Side-chain changes in a minibinder against a FeoA-like domain

The starting design was an 83-residue helical minibinder that sat with its second and third helices against the ferrous iron transporter FeoA-like domain-containing protein from Bacillota. All structures and changes in binding described here were computed, and none was measured.

Target sequence: MKTLKEAKVKETVIVTAVHGSGAIKRRVMDMGITKGVQIYVRKVAPLGDPIEITVRNYELSIRKADAEIIQVETA

Starting design: SKKLAKELLKLFDKMDDIVKKVTGEGLTNAKKMLEHYLKKGEYYEAKDLIDPLIDEYKEDEEFSKKAVKELDKIKKEVEKLFQ

Computed backbone of the complex, before any changes:
């Protein structure tokens, strides 16, 4: 299972599932990250956290722990 | 149309109010995305943002039967705007 955490810089991925429950899942959903959405990984901070992404044409920062619940496949 | 944008924003705010009551947190990022779609006239993109959020909350165990019924009503109202 590949998650957004394992995506490479400058990779475009497609969300196949958002796992988990509660506040973490709601936070991810509030970023517009739902099944079928494309995510572009723009860069990753030096320590691997946060991950800078583009989702629905918005530039967002996502923490590594939140990225772990986002199942993806390479576009 | 500007009327469709106003109605979609109103329905989103109703959902946001329910989510705040249940979870204590609003839909801050999603609202910004919605407003951007509505300003650009991207109404189907707005619907594609709203629908999965409603579906997720309807399946969330923290939401009461009453809250789920209200969310279902909001989803039906959104669907009517696109008919």
């Amino acid at each position: 299972m590949k998650t957004l955490k394992e995506a490479k810089v400058k990779e475009t991925v497609i969300v196949t599932a958002v796992h988990g429950s509660g506040a973490i899942k709601r936070r991810v959903m509030d970023m517009g990250i739902t099944k079928g959405v494309q995510i572009y990984v723009r860069k990753v901070a030096p320590l691997g956290d946060p991950i800078e992404i583009t989702v629905r044409n918005y530039e967002l920062s996502i923490r590594k722990a939140d990225a772990e619940i986002i199942q993806v496949e390479t576009a | 149309s500007k009327k469709l944008a106003k109605e979609l924003l109103k329905l989103f705010d109703k959902m946001d109010d329910i989510v705040k009551k249940v979870t204590g947190e609003g839909l801050t990022n999603a609202k910004k995305m919605l407003e951007h779609y509505l300003k650009k006239g991207e109404y189907y993109e707005a619907k594609d943002l709203i629908d999965p959020l409603i579906d997720e909350y309807k399946e969330d165990e923290e939401f009461s039967k009453k809250a789920v019924k209200e969310l279902d009503k909001i989803k039906k109202e959104v669907e009517k705007l696109f008919q």

The beginning of the binder's second helix was hydrogen-bonded to Asp30 of the target, and further along that helix Met33 rested against the target's Met31, Arg56 and Tyr58. The third helix covered the target's Met29 and Thr34 and reached its Lys25. In the following loop, the binder's Asp60 and Glu62 formed salt bridges with the target's Arg26. Each variant was made from the template, meaning the best design up to that point, and was compared with it.

The A30S change increased predicted affinity. The binder's Ala30, early in the second helix, had bonded to the target's Asp30 through its backbone alone. Serine kept those bonds and added others to both the backbone and the side chain of Asp30, while the neighbouring Asn29 gave up one of its own. A small hydroxyl group seemed well suited to this close approach to a carboxylate. The variant became the template.

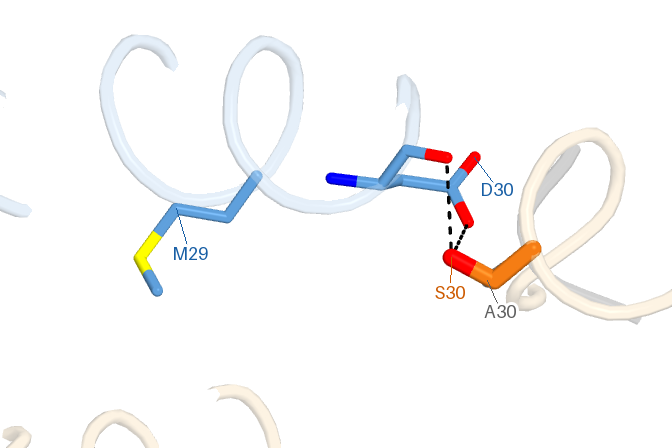
A30S beside target Met29 and Asp30, with the old side chain in gray, the new one in orange and target residues in blue, as in all close-ups. The close-ups each come from a single predicted structure, whose polar contacts are dashed; the text follows the consensus of the predictions, so the two can differ.

With T23V/N29S/E45R, predicted affinity was essentially unchanged. Valine in the first helix lay against the target's Arg26 as threonine had, and Ser29 preserved the backbone bond to the target's Asp30, which needs no particular side chain. In the third helix, Arg45 reached the target's Asn57, whereas glutamate had only grazed its Arg56. The binder's Glu62 lost its salt bridge, so gains and losses may have cancelled. The template was retained.

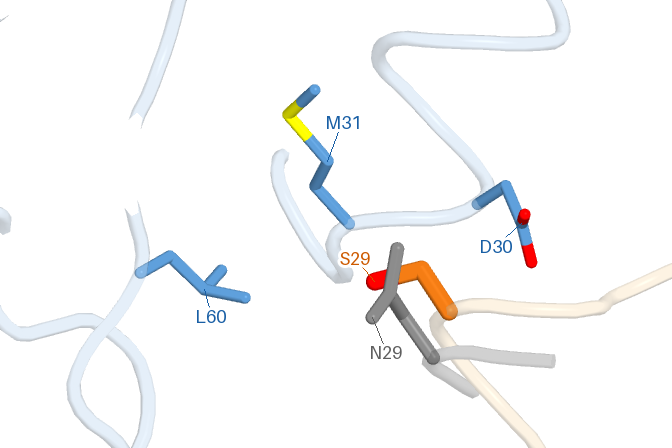
N29S with target Asp30, Met31 and Leu60.

Predicted affinity decreased sharply with E62R. The binder's Glu62 had paired with the target's Arg26, and the variant could not be placed reliably on the target. Since the preceding variant had lost this salt bridge without evident cost, the likelier cause was repulsion between two arginines.

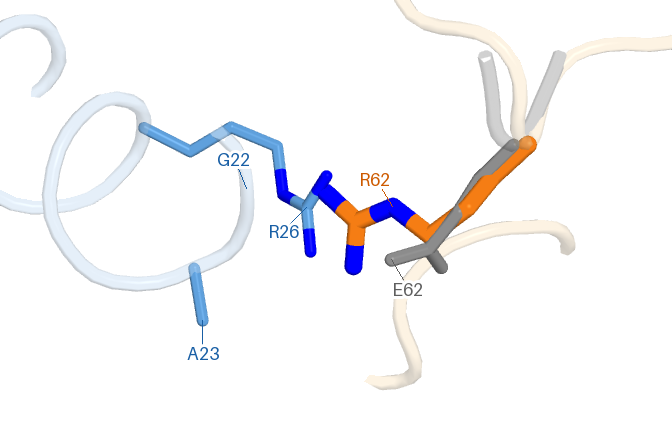
E62R laid onto the template's pose, near target Gly22, Ala23 and Arg26.

Another charge reversal, D48K, made no appreciable difference to predicted affinity and was not kept. In the template, Asp48 of the third helix formed a salt bridge with the target's Arg56, which lysine hardly contacted. This ion pair apparently contributed little, perhaps because it was exposed to water and the lysine could turn away.

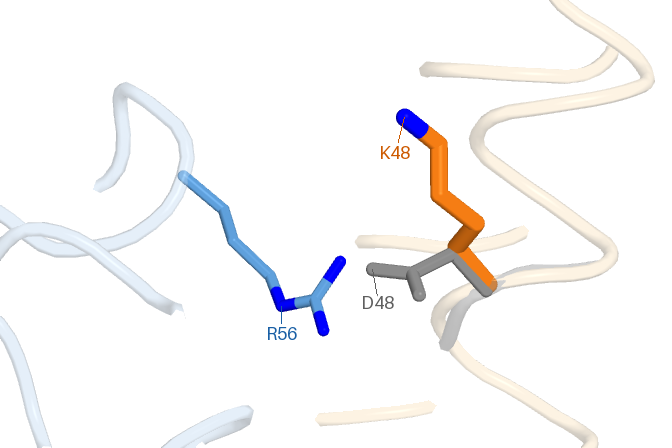
D48K beside target Arg56.

The combination M33T/H36W/L53N caused a large decrease in predicted affinity. The binder's Met33 had touched the target's Met31, Gly32, Arg56 and Tyr58, while His36 lay against the same tyrosine and Leu53 against the target's Met29. No dependable binding pose emerged for the variant. Two nonpolar side chains had become shorter and more polar while a bulky ring was added, and the loss could not be assigned to any one change.

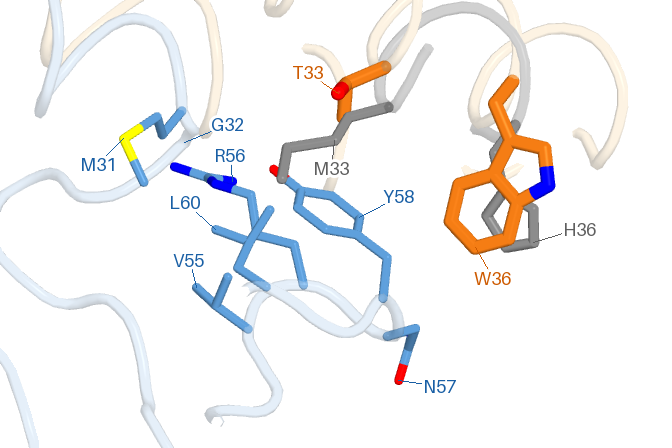
M33T and H36W near target Met31, Gly32, Arg56 and Tyr58.

On its own, M33F also decreased predicted affinity greatly. Phenylalanine met the same four target residues as methionine, although the binder's Tyr37 no longer rested on the target's Arg56. The contacts explained little of so large an effect. Possibly a rigid ring could not follow a surface to which the flexible methionine had adapted.

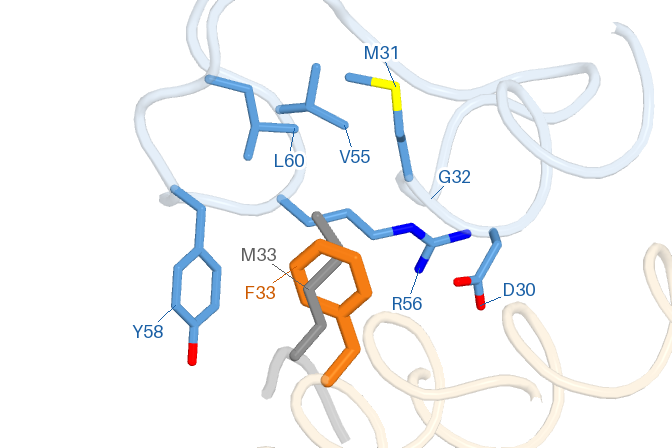
M33F among target Met31, Gly32, Arg56 and Tyr58.

For T23M/L27H/L49Y, the result was a steep decrease in predicted affinity. Met23 still touched the target's Arg26, and His27, in the binder's first loop, reached that arginine as well as Asp30. In the third helix, Tyr49 added the target's Gly32 to the Arg56 contact made by leucine. The whole binder shifted, however. Its Glu25 and Gly26 gained bonds to Arg26, but its Met33 left the target's Met31 and Arg56, and its Tyr37 also left Arg56. The new contacts seemed a poor exchange for the central packing.

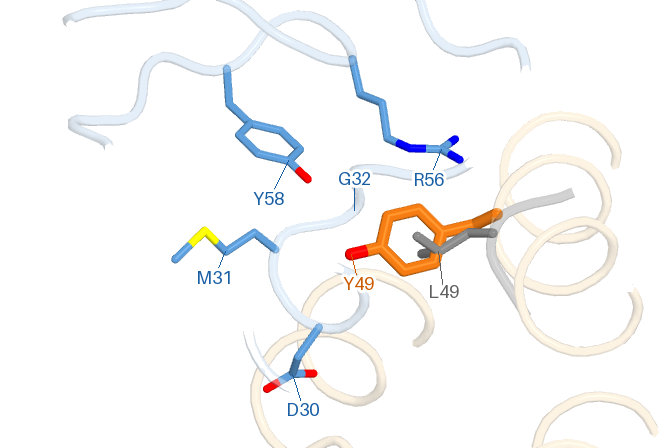
L49Y near target Met31, Gly32 and Arg56.

M33H brought a large decrease in predicted affinity. Histidine formed a hydrogen bond with the target's Tyr58 and lay against it, but abandoned methionine's contacts with Met31, Gly32 and Arg56. The binder's Asn29 regained a bond to the target's Asp30. These polar interactions apparently could not replace a flexible, nonpolar chain spanning the patch.

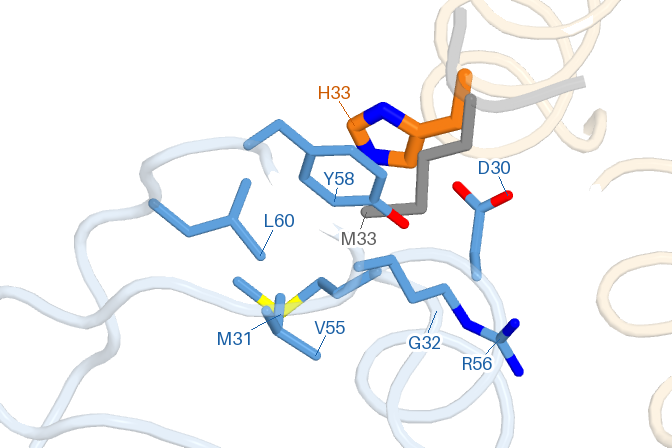
M33H among target Met31, Gly32, Arg56 and Tyr58.

Predicted affinity stayed about level with E45N/P52A/E56R, and the template stood. All three changes lay in the third helix. Asn45 remained peripheral, and Ala52 only brushed the target's Thr34, on which proline had rested. Arginine at binder position 56 gave up the salt bridge to the target's Lys25 but lay along its Met29 and Thr34. The binder's Tyr57 replaced Leu53 against Met29, suggesting that this face could be covered in more than one way.

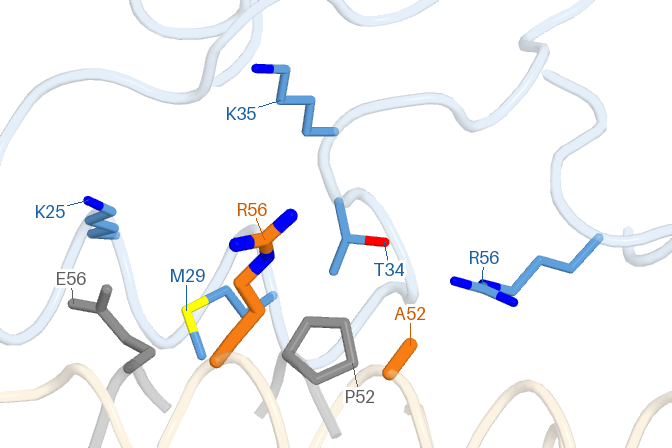
E56R and P52A near target Lys25, Met29 and Thr34.

A large decrease in predicted affinity followed L49E. The binder's Leu49 had lain against the target's Arg56, and although glutamate might have paired with that arginine, the modelled complex had no reliable arrangement. The position probably called for nonpolar contact with the arginine's side chain, in a place where a carboxylate would be costly to bury.

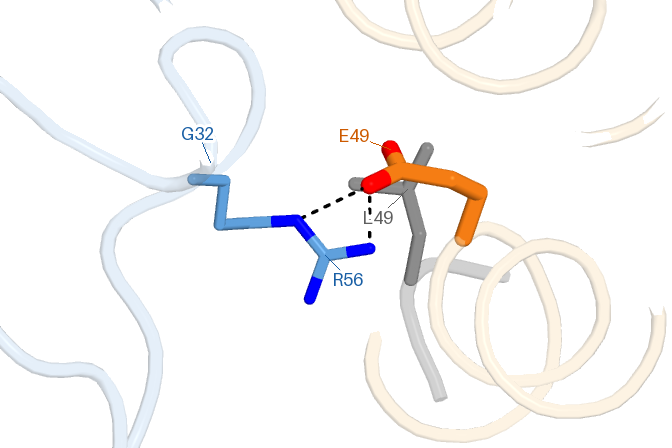
L49E near target Gly32 and Arg56.

One helical turn further on, L53E decreased predicted affinity. Leucine had packed against the target's Met29, whereas glutamate made only glancing contact with Met29, Asp30 and Gly32. A negative charge was plausibly unwelcome between a nonpolar side chain and the target's own carboxylate.

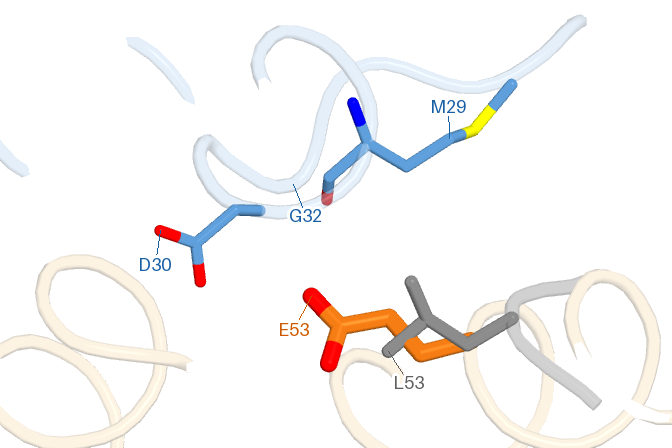
L53E near target Met29, Asp30 and Gly32.

N29L/M33W/D60Q decreased predicted affinity substantially. Leu29 kept the backbone bond to the target's Asp30 and also touched its Met31. Trp33 held on to the target's Arg56 and Tyr58 but exchanged Met31 and Gly32 for Val55 and Leu60, and Gln60 lost aspartate's salt bridge to the target's Arg26. Within the binder, Glu25 took up a bridge to that arginine and Tyr57 gained a contact, while Leu27 and Tyr37 lost theirs. The outcome was consistent with the other rings at position 33, although tryptophan was not tested alone.

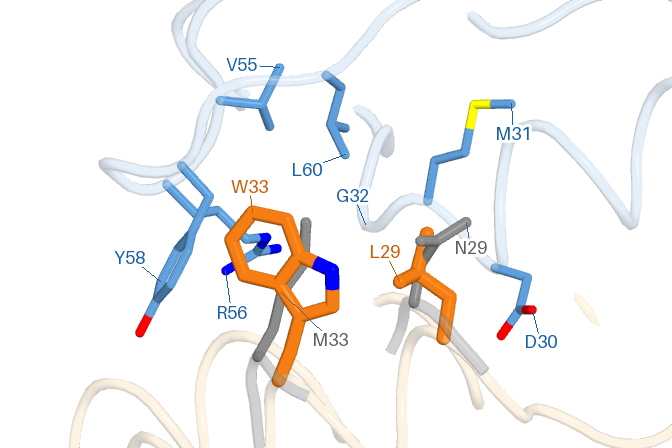
M33W and N29L near target Asp30, Met31, Val55, Tyr58 and Leu60.

L27E/L53A/E56G left predicted affinity much as it was and was not carried forward. Glu27 made no lasting contact where leucine had touched the target's Asp30. Ala53 and Gly56 largely withdrew from the target's Met29, and the bridge to its Lys25 disappeared. The binder's Ser30 lost one hydrogen bond and Glu62 its salt bridge, but Glu25 paired with the target's Arg26, and Asn29 and Pro52 reached the target's Met31 and Gly32, respectively. Such compensation may explain the result, which suggested that position 53 tolerated a smaller side chain more readily than a charge.

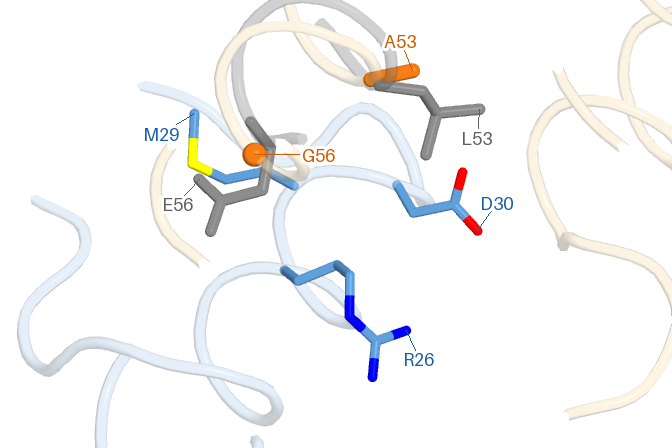
E56G and L53A near target Arg26, Met29 and Asp30, with the template laid onto the variant's pose.

With H36R/Y57F/E62D, predicted affinity increased. Arg36, in the second helix, retained histidine's contact with the target's Tyr58 and added a hydrogen bond to the backbone of its Asn57. Phe57 lay against the target's Arg26 as tyrosine had, and the shorter Asp62 preserved the salt bridge to it. The longer reach of Arg36 offered the most visible explanation, but the three changes were not separated. All were carried into the new template.

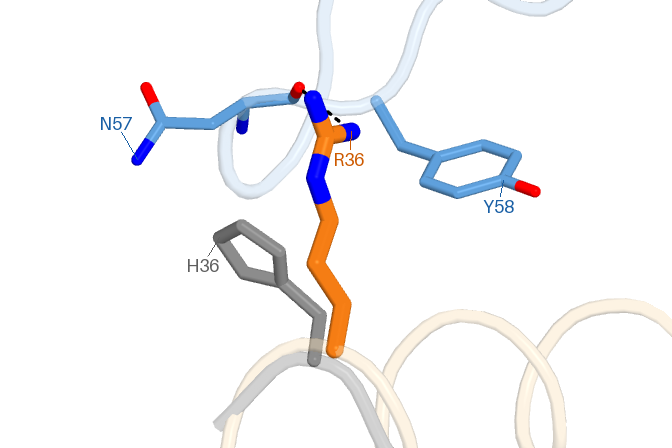
H36R beside target Asn57 and Tyr58.

Against this template, N29Y/L49F/D60Q produced a large decrease in predicted affinity. The original binder residues had contacted the target's Asp30, Arg56 and Arg26, respectively, and the variant had no well-defined pose. Crowding by either new ring, or the loss of a charge beside Arg26, could have been responsible.

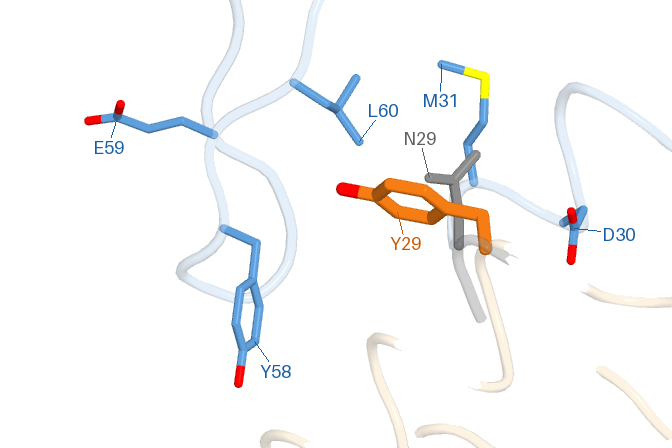
N29Y near target Asp30, Met31, Tyr58 and Leu60.

Predicted affinity decreased with N29E. Like asparagine, glutamate lay against the target's Asp30 and bonded to it through the backbone, although the binder's Tyr37 lost touch with the target's Arg56. With the local contacts preserved, repulsion between neighbouring carboxylates was a reasonable inference.

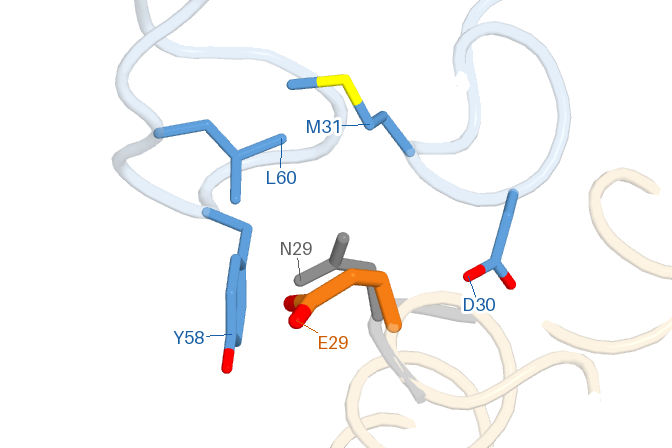
N29E near target Asp30, Met31, Tyr58 and Leu60.

The changes L27H/Y37E/D60Q together decreased predicted affinity by a wide margin. His27 kept leucine's contact with the target's Asp30, but Glu37 scarcely reached the target's Arg56, against which tyrosine had rested. Gln60 offered the target's Arg26 a neutral hydrogen bond in place of a salt bridge. The binder's Lys32 and Met33 also lost contact with the target's Tyr58 and Arg56, respectively, so loosening of the second helix may have contributed.

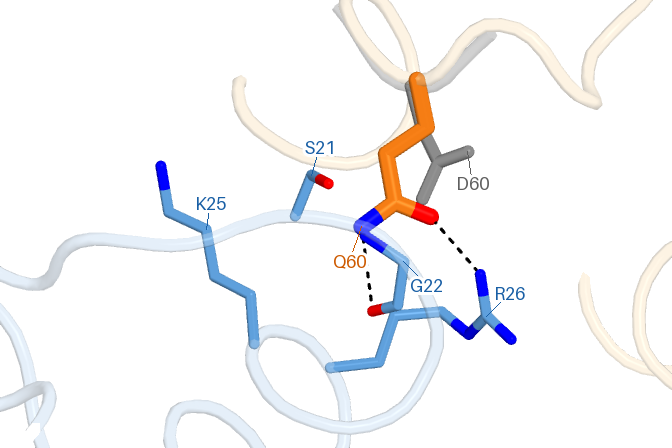
D60Q near target Lys25 and Arg26.

S30Y/Y37Q/F57Q gave a pronounced decrease in predicted affinity. The variant, for which no trustworthy pose was obtained, lacked the serine that had bonded closely to the target's Asp30 and the rings that had rested on its Arg56 and Arg26. Tyrosine was probably too large for position 30, though the two glutamines could also have accounted for the loss.

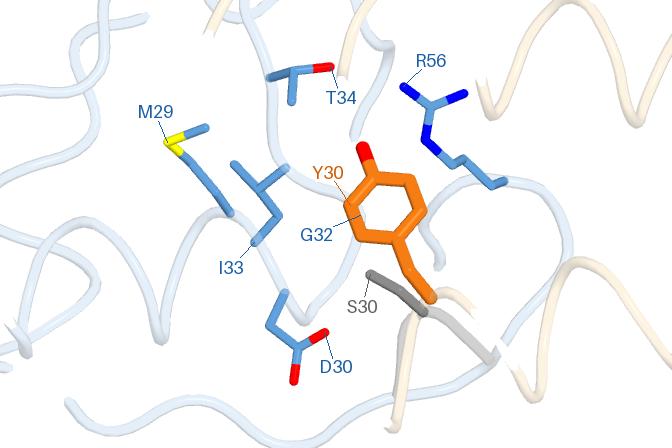
S30Y near target Met29, Asp30, Gly32 and Thr34.

The best design overall was therefore A30S/H36R/Y57F/E62D. Its predicted affinity was much higher than that of the starting design, and its interface was modelled with confidence.

Final design: SKKLAKELLKLFDKMDDIVKKVTGEGLTNSKKMLERYLKKGEYYEAKDLIDPLIDEFKEDEDFSKKAVKELDKIKKEVEKLFQ

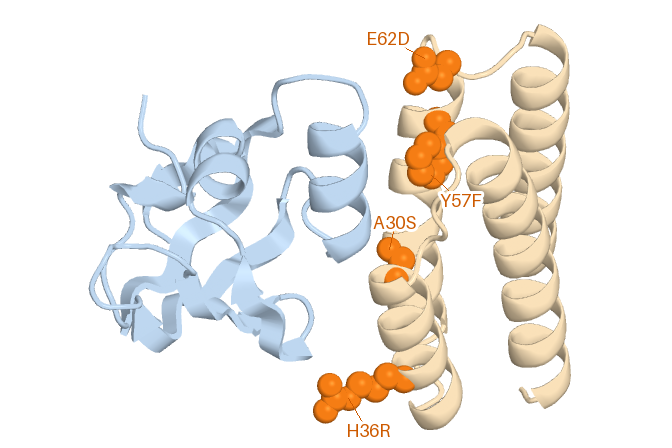
The final complex, with the target in pale blue, the binder in pale orange and the side chains that differ from the start as orange spheres.

Taken together, the predictions favored a binder that met the target's Asp30 with the backbone at the start of its second helix, with a small hydrogen-bonding serine at position 30 and no negative charge at 29. Over the target's Met31, Arg56 and Tyr58, they favored flexible methionine at binder position 33, where phenylalanine and histidine each fared much worse. The target's Arg56 was best served by packing from Leu49 and probably Tyr37, and offering it glutamate at those positions brought no benefit. Arginine at binder position 36, reaching the target's Asn57 backbone, was favored as part of a combined change.

Around the target's Arg26, the preferred arrangement was an aromatic ring at binder position 57 with acidic residues at 60 and 62. Arginine at 62 was strongly disfavored, and every variant with glutamine at 60 fared badly, although that change was never isolated. The face opposite the target's Met29 was more forgiving, provided that glutamate was avoided at binder position 53. Binder positions 45, 48, 52 and 56 accepted quite different side chains with little net change in predicted affinity, mostly in combination, and appeared to carry less of the interface.